The target was a bacterial nucleotidyltransferase domain-containing protein.

Target sequence: MVAAESEIVVIALIVDNTVQIAELCRRQIVRKLEVFGSATTDRFDSATSDVDMIVDLEPYSDDIADRYLDLAYGLEEILGRSVDLITSRSIRNPYFRLAVDSQRETVYEDVNREAAA

Starting nanobody, numbered sequentially rather than by an antibody scheme: EVQLLESGGGLVQAGDSLRLSCAASGRTDSLLLMGWFRQAPGKEREFVAAISVRGGRTYYADSVKGRFTISRDNAKNTVYLQMNSLKPEDTAIYYCAAQDSDGSFSPRRPDFYDYWGQGTQVTVSS

Here is the predicted structure of the unmutated complex.
């Protein structure tokens, strides 16, 4: 089915840019960044449009919106396309839950915070 | 609670410029992000631009990038939308909106904005 090919294409975009994404995530103090499939059809056009991502920016501070926007622009620059970046807290939203019917994959995780636990 | 009041709308010709203002009042110290949306008749609200309250970072819809500029006057709690090179397809009601500090936000999604103004009409004739 086409869904597996769509996920592979998104993974390839990430794999080709792993170092740059990790550096950006460290600068913006990201705990975790995930990508998920957003295709509601059997076809995904690898030349199109938005890449859907979920980001954990905890703990929040007064500069959270600045970090979010810097991250969003940085990801768009690295990936060469628009990114629909959703915070982890937003996944409790009914609209987001309905949209997330595809696999989620980890792109970046702060191992220092994971190791401390 | 926060109140948002838009001003500056009107009727202009294609190619003209117009500046919208949005004054925020009330408990504004919790705001993280302010932005502009627009809605043409029979269409859903569409993201236009957003600005972070603390650092002034900006984010634009592709359809307005290079023509519109969002800015903020921190002393007045006022956000502006400078609209240059206006086109008939920019005709809409423009809404100011804001997200507070609960940490659930997205600049492009209207359902994540907590506060909304009443809107101001912009009409661009050809």
């Amino acid at each position: 089915m086409v869904a597996a090919e769509s996920e592979i294409v998104v993974i390839a975009l990430i794999v080709d840019n792993t170092v740059q994404i990790a550096e950006l995530c460290r600068r913006q103090i990201v705990r975790k960044l995930e990508v998920f499939g957003s295709a509601t059809t059997d076809r995904f056009d690898s030349a199109t449009s938005d890449v859907d991502m979920i980001v954990d920016l905890e703990p929040y501070s007064d500069d959270i919106a600045d970090r979010y926007l810097d991250l969003a622009y940085g990801l768009e620059e690295i990936l060469g396309r628009s990114v629909d970046l959703i915070t982890s807290r937003s996944i409790r939203n009914p609209y987001f839950r309905l949209a997330v019917d595809s696999q989620r994959e980890t792109v970046y995780e702060d191992v220092n915070r994971e190791a401390a636990a | 609670e926060v109140q948002l009041l838009e001003s500056g709308g009107g009727l202009v010709q294609a190619g003209d410029s117009l500046r919208l203002s949005c004054a925020a009042s009330g408990r504004t110290d919790s705001l993280l992000l302010m932005g502009w949306f627009r809605q043409a008749p029979g269409k859903e609200r569409e993201f236009v631009a957003a600005i972070s309250v603390r650092g002034g970072r900006t984010y634009y819809a592709d359809s307005v990038k290079g023509r519109f500029t969002i800015s903020r006057d921190n002393a007045k709690n006022t956000v502006y939308l400078q609209m240059n090179s206006l086109k008939p397809e920019d005709t809409a009601i423009y809404y100011c909106a804001a997200q507070d500090s609960d940490g659930s936000f997205s600049p492009r999604r209207p359902d994540f904005y907590d506060y909304w103004g009443q809107g101001t009409q912009v009409t661009v004739s050809s």

All structures and effects were computational, so each outcome reflects a prediction about the interface and not a laboratory measurement.

The nanobody mutations Ser52Asn + Ser106Val were predicted to weaken binding relative to the starting design, the first incumbent. Ser52 in CDR2 had rested against target Ala65 and hydrogen-bonded to Asp66, while Ser106 in CDR3 had only grazed target Tyr68, Leu85 and Ile86. Both replacements added bulk and may have crowded the interface, but the complex could not be modelled reliably.

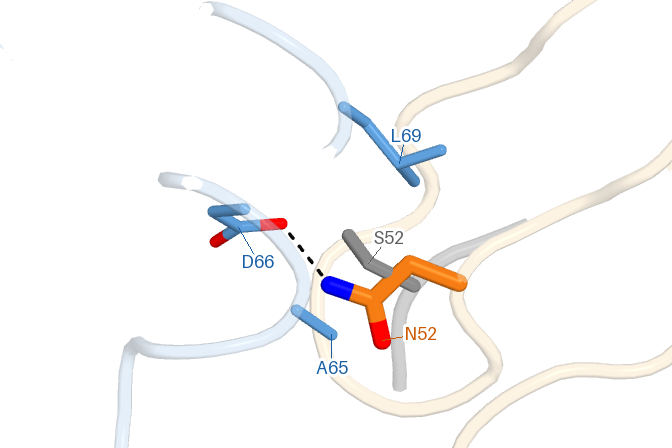
Ser52Asn near target Ala65, Asp66 and Leu69, with the old side chain gray, the new one orange and target residues blue. Each close-up shows one of several predicted models, with close polar atoms joined by dashes; some don't hold up in repeat predictions, and the text doesn't count them.

Tyr59Asp + Ser104Thr left predicted binding essentially unchanged. In CDR2, Asp59 kept the tyrosine's contact with target Leu69 but lost Tyr73 and the hydrogen bond to Glu76, and the backbone of binder Thr58 also let go of target Tyr73. In CDR3, Thr104 lay more closely against target Ser90 and Arg92 than serine had, possibly offsetting those losses.

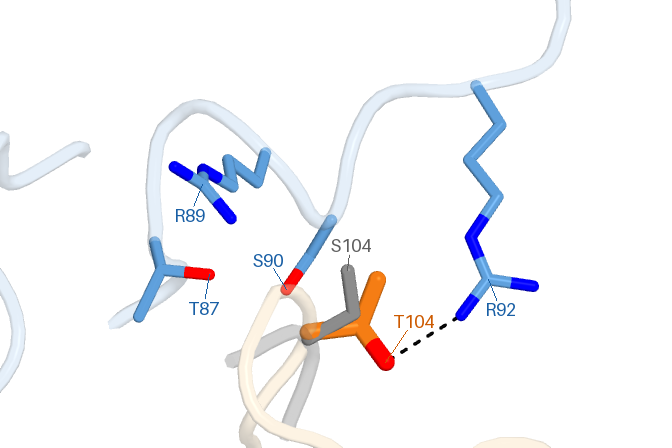
Ser104Thr beside target Thr87, Arg89, Ser90 and Arg92.

The design carrying Thr58Ser + Arg108Tyr + Phe112Pro underperformed in silico. In the incumbent, the Thr58 backbone bonded to target Tyr73, and in CDR3 Arg108 paired with target Asp50 while Phe112 leaned on target Ser90. The mutations removed a charge and constrained the loop with a proline, but without a dependable model the cause remained unresolved.

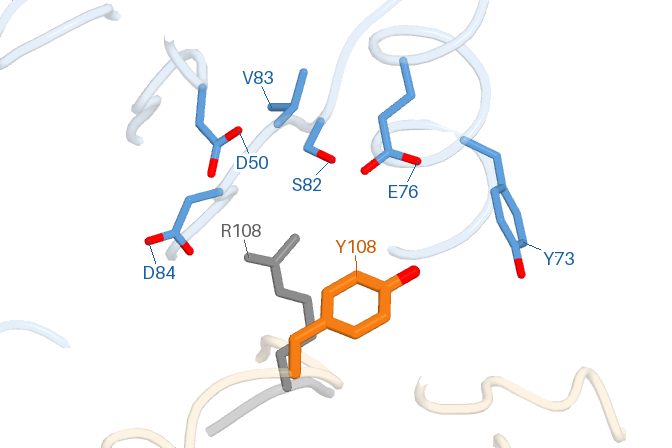
Arg108Tyr with target Asp50, Tyr73, Glu76, Ser82, Val83 and Asp84.

With Gly103Asp + Phe112Ser, both in CDR3, no clear change in affinity was expected. Asp103 lost the glycine's backbone hydrogen bond to target Tyr60 and only brushed Arg89 and Arg92, despite their complementary charge. Ser112 made no lasting contact, while binder Asp102 settled against target Tyr60. Neither original contact appeared essential.

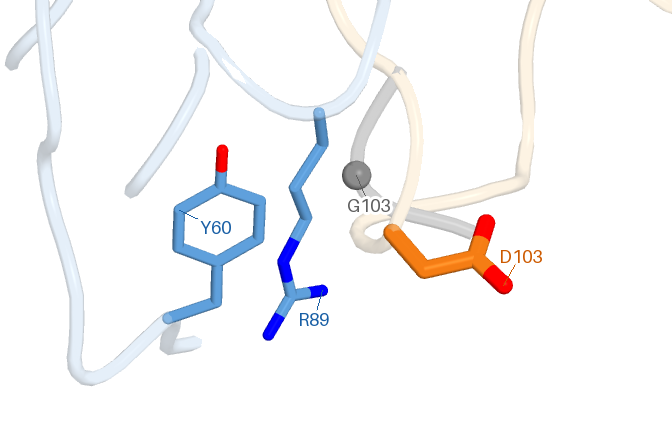
Gly103Asp near target Tyr60 and Arg89.

Leu32Lys + Leu33Ile in CDR1 gave a better predicted binder, which became the incumbent. Lys32 gave up the leucine's contact with target Ile64, whereas Ile33 fitted against target Ala65, which Leu33 had only skimmed. Elsewhere, binder Arg54 gained a salt bridge to target Asp66 and binder Tyr59 gained packing against target Ala72 and Glu76, although binder Thr58 lost its bond to target Tyr73. The pair may have seated CDR2 better along this acidic helix.

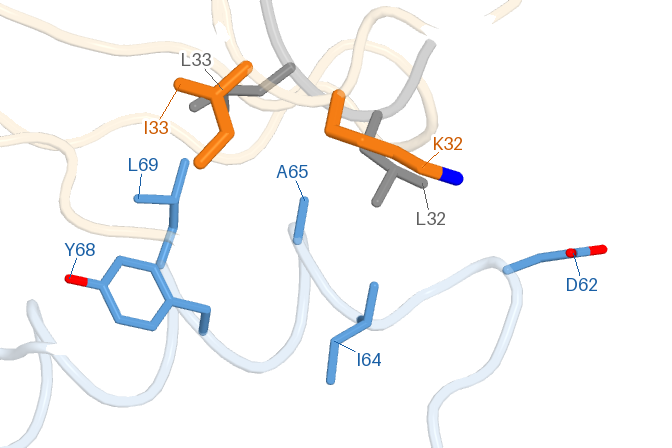
Leu32Lys + Leu33Ile with target Asp62, Ile64, Ala65, Tyr68 and Leu69.

Gly55Asn + Arg108Ser was expected to reduce affinity sharply. The backbone of Gly55 in CDR2 had bonded to target Asp66, and Arg108 in this incumbent formed a salt bridge with target Glu76. No trustworthy pose emerged. Glycine permits backbone shapes that other residues strain to adopt, so the CDR2 turn may have suffered, but its role could not be separated from the change at 108.

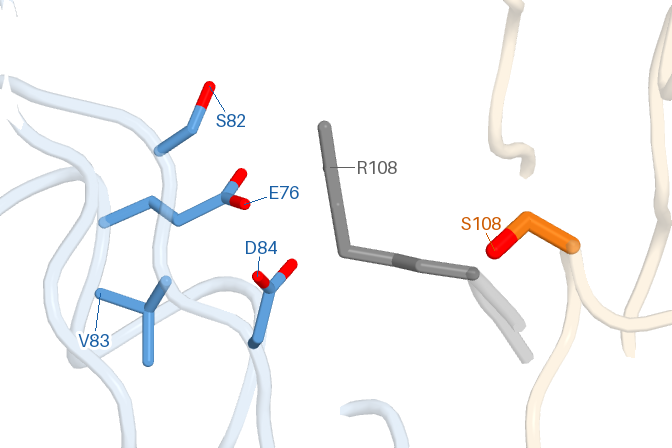
Arg108Ser near target Glu76, Ser82, Val83 and Asp84.

Ser104Ala + Phe105Leu performed on a par with the incumbent in silico. Ala104 preserved the contact with target Ser90. Leu105 kept the hydrophobic packing against target Ile64 and Tyr68, but lost the phenylalanine's contacts with Ala65 and Thr87 and its backbone bonds to Thr87 and Ser90. A smaller nonpolar group apparently sufficed at this CDR3 position.

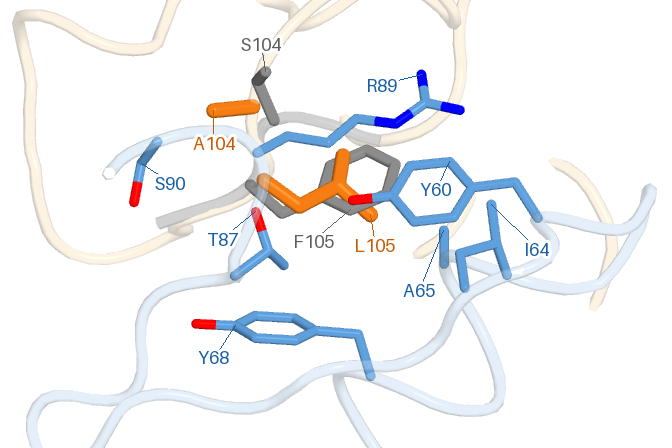
Ser104Ala + Phe105Leu with target Tyr60, Ile64, Ala65, Tyr68, Thr87, Arg89 and Ser90.

Asp29Ser + Pro107Ala + Asp111Gly was predicted to strengthen binding substantially, and all three mutations were carried forward. Pro107 in CDR3 had lain against target Tyr68 and Leu69. Ala107 kept Tyr68 and added a backbone hydrogen bond to it, plausibly because alanine has the amide hydrogen that proline lacks. Positions 29 in CDR1 and 111 in CDR3 made no stable contact before or after, though removing their negative charges may have suited the acidic target surface. Binder Asp102 and Ser106 gained polar links to target Arg92 and Asp84, respectively, while binder Asp62, Lys65 and Gly103 lost theirs to target Ser82, Glu76 and Tyr60. No single mutation could be credited.

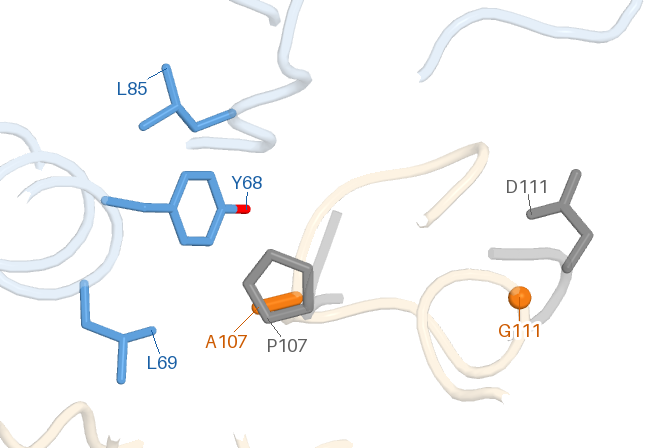
Pro107Ala + Asp111Gly, shown with target Tyr68, Leu69 and Leu85.

A far poorer predicted binder resulted from Ser52Tyr + Tyr59Arg + Ser106Asn. Ser52 had bonded to target Asp66, Tyr59 had covered target Leu69, Ala72, Tyr73 and Glu76, and Ser106 had bonded to target Asp84. The new complex was too uncertain to interpret, although both serines had again given way to larger residues where space was probably limited.

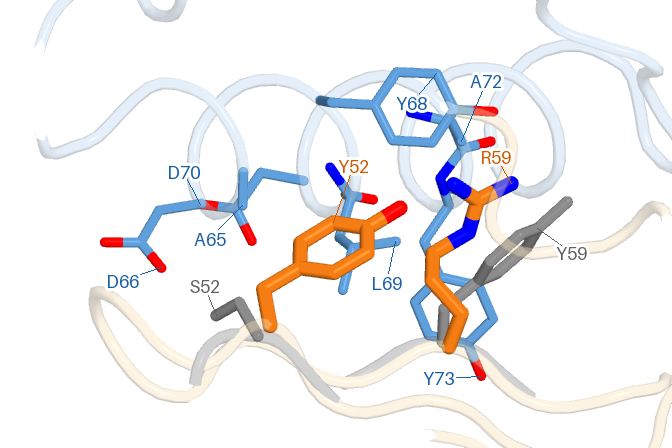
Ser52Tyr + Tyr59Arg laid onto the earlier design's pose, with target Ala65, Asp66, Tyr68, Leu69, Asp70, Ala72 and Tyr73.

Tyr59Arg + Phe112Met underperformed the incumbent in silico. Arg59 retained target Leu69 and Ala72 and replaced the hydrogen bond to Glu76 with a salt bridge, but lost Tyr73. Met112 touched target Ser90, whereas the phenylalanine had by this stage rested on Tyr68. The links from binder Asp102 to target Arg92 and binder Ser106 to target Asp84 also disappeared. The new charge pair thus brought no net benefit, though the loss could not be assigned to either mutation.

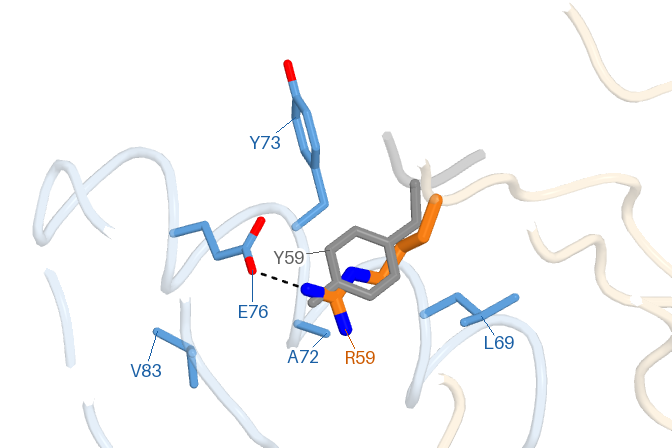
Tyr59Arg with target Leu69, Ala72, Tyr73, Glu76 and Val83.

Ser52Arg + Asp102Asn + Ser104Leu was predicted to weaken binding severely. Neutral Asn102 could not reproduce the aspartate's salt bridge with target Arg92, while Ser104 had made only marginal contacts. Arginine at 52 was opposite in charge to target Asp66, but may have been too long for the space the serine occupied. The model gave no credible placement with which to check this.

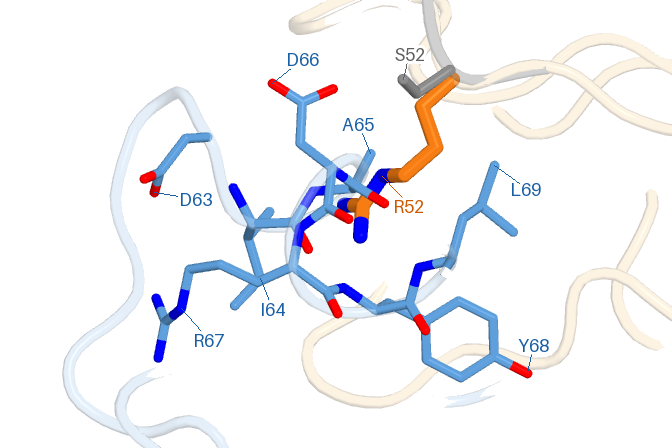
Ser52Arg laid onto the earlier design's pose, with target Asp63, Ile64, Ala65, Asp66, Arg67, Tyr68 and Leu69.

Asp102Glu + Ser104His + Arg108Val yielded a comparable predicted binder. Glu102 traded the salt bridge with target Arg92 for a hydrogen bond to Tyr60, and His104 reached target Arg89 and Ser90, bonding to the Arg89 backbone. Val108 lost the arginine's links to target Glu76 and Ser82 but lay against Asp84. Framework Lys65 of the binder paired with target Glu76 instead, which may have compensated.

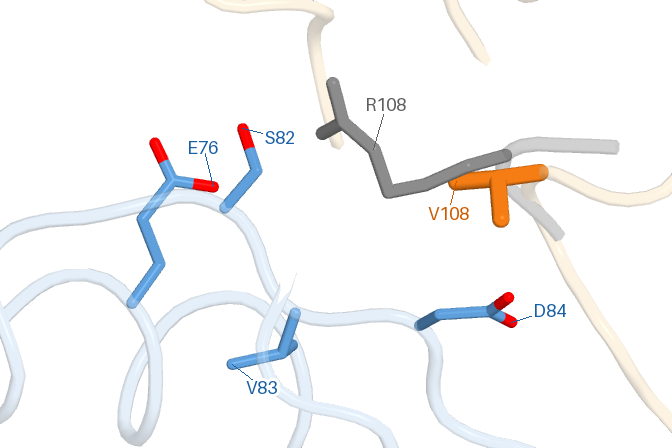
Arg108Val near target Glu76, Ser82, Val83 and Asp84.

Arg57Asn + Ser104Leu + Phe112Trp was expected to leave affinity about the same. In CDR2, Asn57 replaced the salt bridge to target Asp70 with hydrogen bonds to Asp70 and the Asp66 backbone, so a neutral polar group seemed adequate. Leu104 met target Arg89, and Trp112 shifted from target Tyr68 to Ser90. Tolerance of Leu104 here suggested that it had not been the main problem alongside Ser52Arg + Asp102Asn.

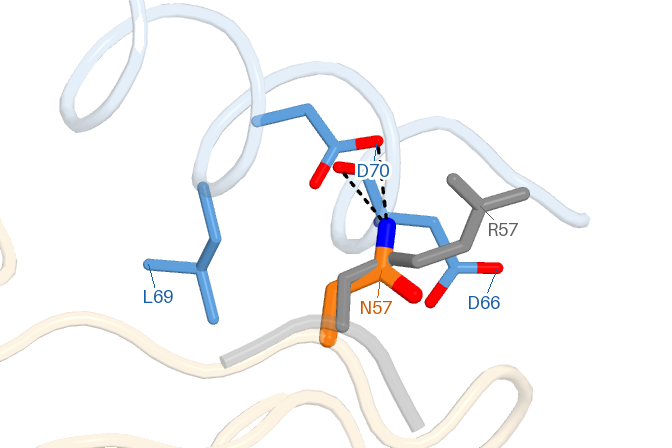
Arg57Asn with target Asp66, Leu69 and Asp70.

Predicted binding was similarly unmoved by Arg57Phe + Phe105Tyr. Phe57 still lay over target Asp66 and Asp70, without the salt bridge. Phe105 had only skirted target Leu85 and Ile86 in this incumbent, whereas Tyr105 nestled against target Ile64, Ala65, Tyr68 and Thr87, with backbone bonds to Thr87 and Ser90. These gains may have been balanced by the lost charge pair and by binder Ser106 releasing target Asp84.

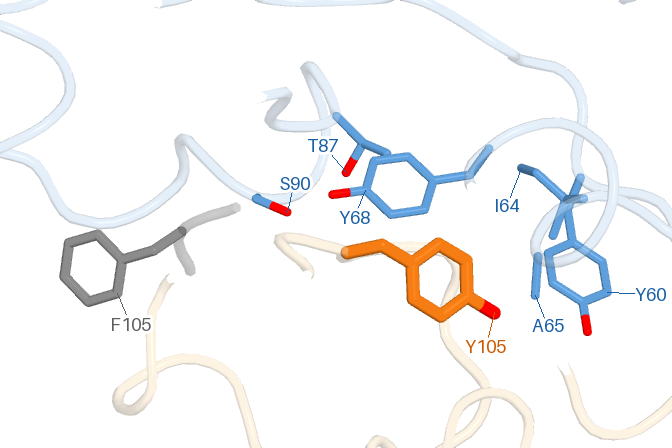
Phe105Tyr with the old binder laid onto the new pose, beside target Tyr60, Ile64, Ala65, Tyr68, Thr87 and Ser90.

The Ser52Asn + Phe105Leu design underperformed markedly in silico. Ser52 had been wedged against target Ala65 and Asp66, while Phe105 had been only loosely engaged, and the variant could not be positioned with any certainty. Since Leu105 had been tolerated in an earlier background, Asn52 was the likelier cause, implying that even modest enlargement there was costly.

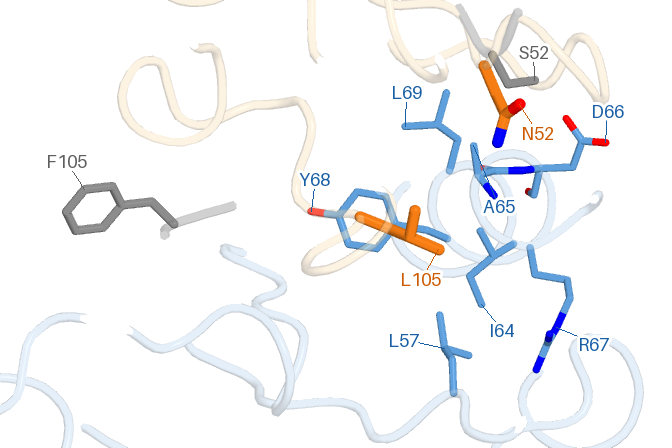
Ser52Asn + Phe105Leu laid onto the earlier design's pose, with target Leu57, Ile64, Ala65, Asp66, Arg67, Tyr68 and Leu69.

Ser106Gly + Phe112Leu was expected to enhance affinity and became the new incumbent. Gly106 gave up the serine's hydrogen bond to target Asp84 and its close contact with Leu85, while Leu112 rested on target Ser90 instead of Tyr68. The backbones of binder Asp102 and Gly103 gained bonds to target Arg89 and Thr87, respectively, and binder Lys32 bonded to target Tyr60, although binder Arg109 lost its salt bridge to target Asp50. The smaller residues may together have let CDR3 settle better along the target strand.

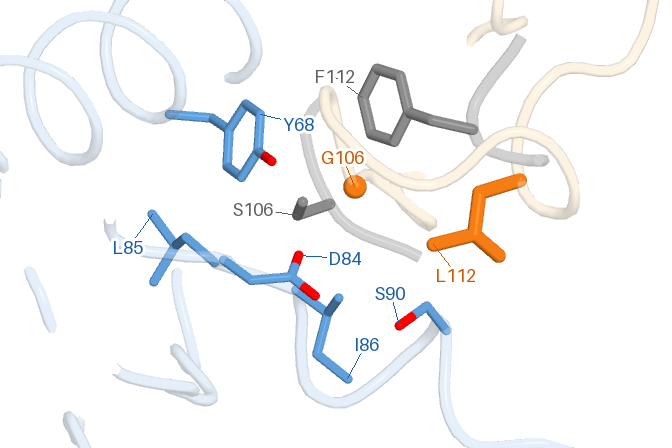
Ser106Gly + Phe112Leu with target Tyr68, Asp84, Leu85, Ile86 and Ser90.

Ser52Phe + Arg54Pro in CDR2 produced a much poorer predicted binder. Phe52 lay against target Tyr68 and Leu69, abandoning the serine's contact with Ala65 and its hydrogen bond to Asp66. Pro54 lost the arginine's contacts with target Asp62 and Asp63 and its salt bridge to Asp66. Binder Lys32 and Ile33 lost contacts too, suggesting that the disruption spread into CDR1.

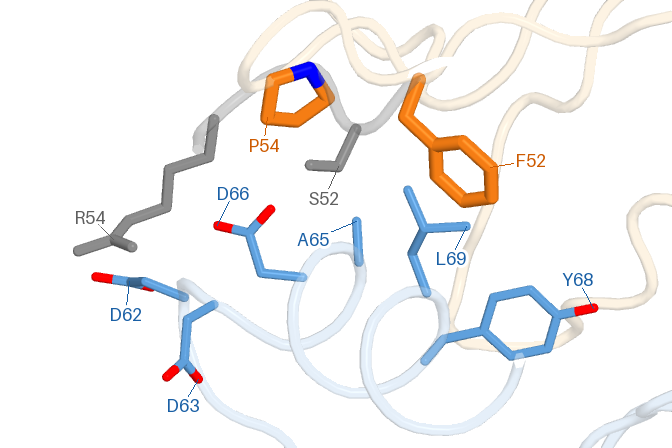
Ser52Phe + Arg54Pro with target Asp62, Asp63, Ala65, Asp66, Tyr68 and Leu69.

The best design overall therefore carried Asp29Ser + Leu32Lys + Leu33Ile + Ser106Gly + Pro107Ala + Asp111Gly + Phe112Leu. It was a far better predicted binder than the starting nanobody, and its interface was modelled with confidence.

Final sequence: EVQLLESGGGLVQAGDSLRLSCAASGRTSSLKIMGWFRQAPGKEREFVAAISVRGGRTYYADSVKGRFTISRDNAKNTVYLQMNSLKPEDTAIYYCAAQDSDGSFGARRPGLYDYWGQGTQVTVSS

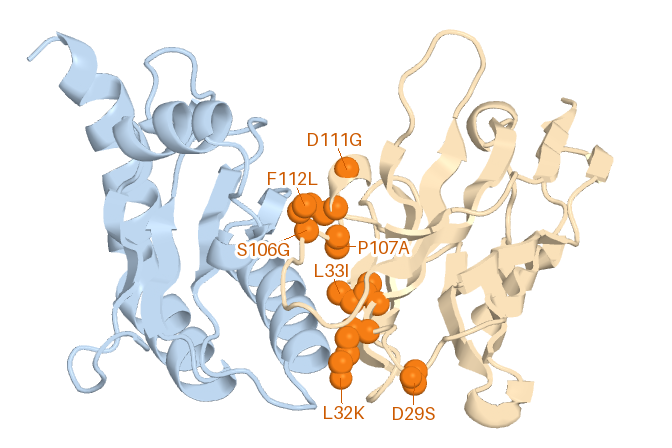
The whole final complex, with the target pale blue, the binder pale orange and side chains differing from the start as orange spheres.

The predictions favored a binder that covered the nonpolar face of the target helix, at Ile64, Ala65, Tyr68 and Leu69, and met the surrounding acids with polar or basic groups. Nonpolar binder residues Ile33, Phe105 and Ala107 covered that face, with leucine or tyrosine tolerated at 105. Binder Ser52, Arg54 and Gly55 converged on target Asp66, binder Tyr59 extended along the helix to target Glu76, and binder Arg108 and Arg109 paired with target Glu76 and Asp84. Along the neighboring strand, the predictions favored small residues at binder 106 and 107, with CDR3 backbone bonds to target Thr87, Arg89 and Tyr68. Binder positions 57 and 104 accepted varied side chains, and Asp29 and Asp111 were better absent, at least together with Pro107Ala.

The clearest thing to avoid was a larger residue at binder position 52, since every design that replaced this serine fared worse in the predictions, though always alongside other mutations. Arginine at 59, proline at 54 or 112, replacement of Gly55 and added bulk at 106 also appeared only in poorer predicted binders, but their individual effects were not isolated.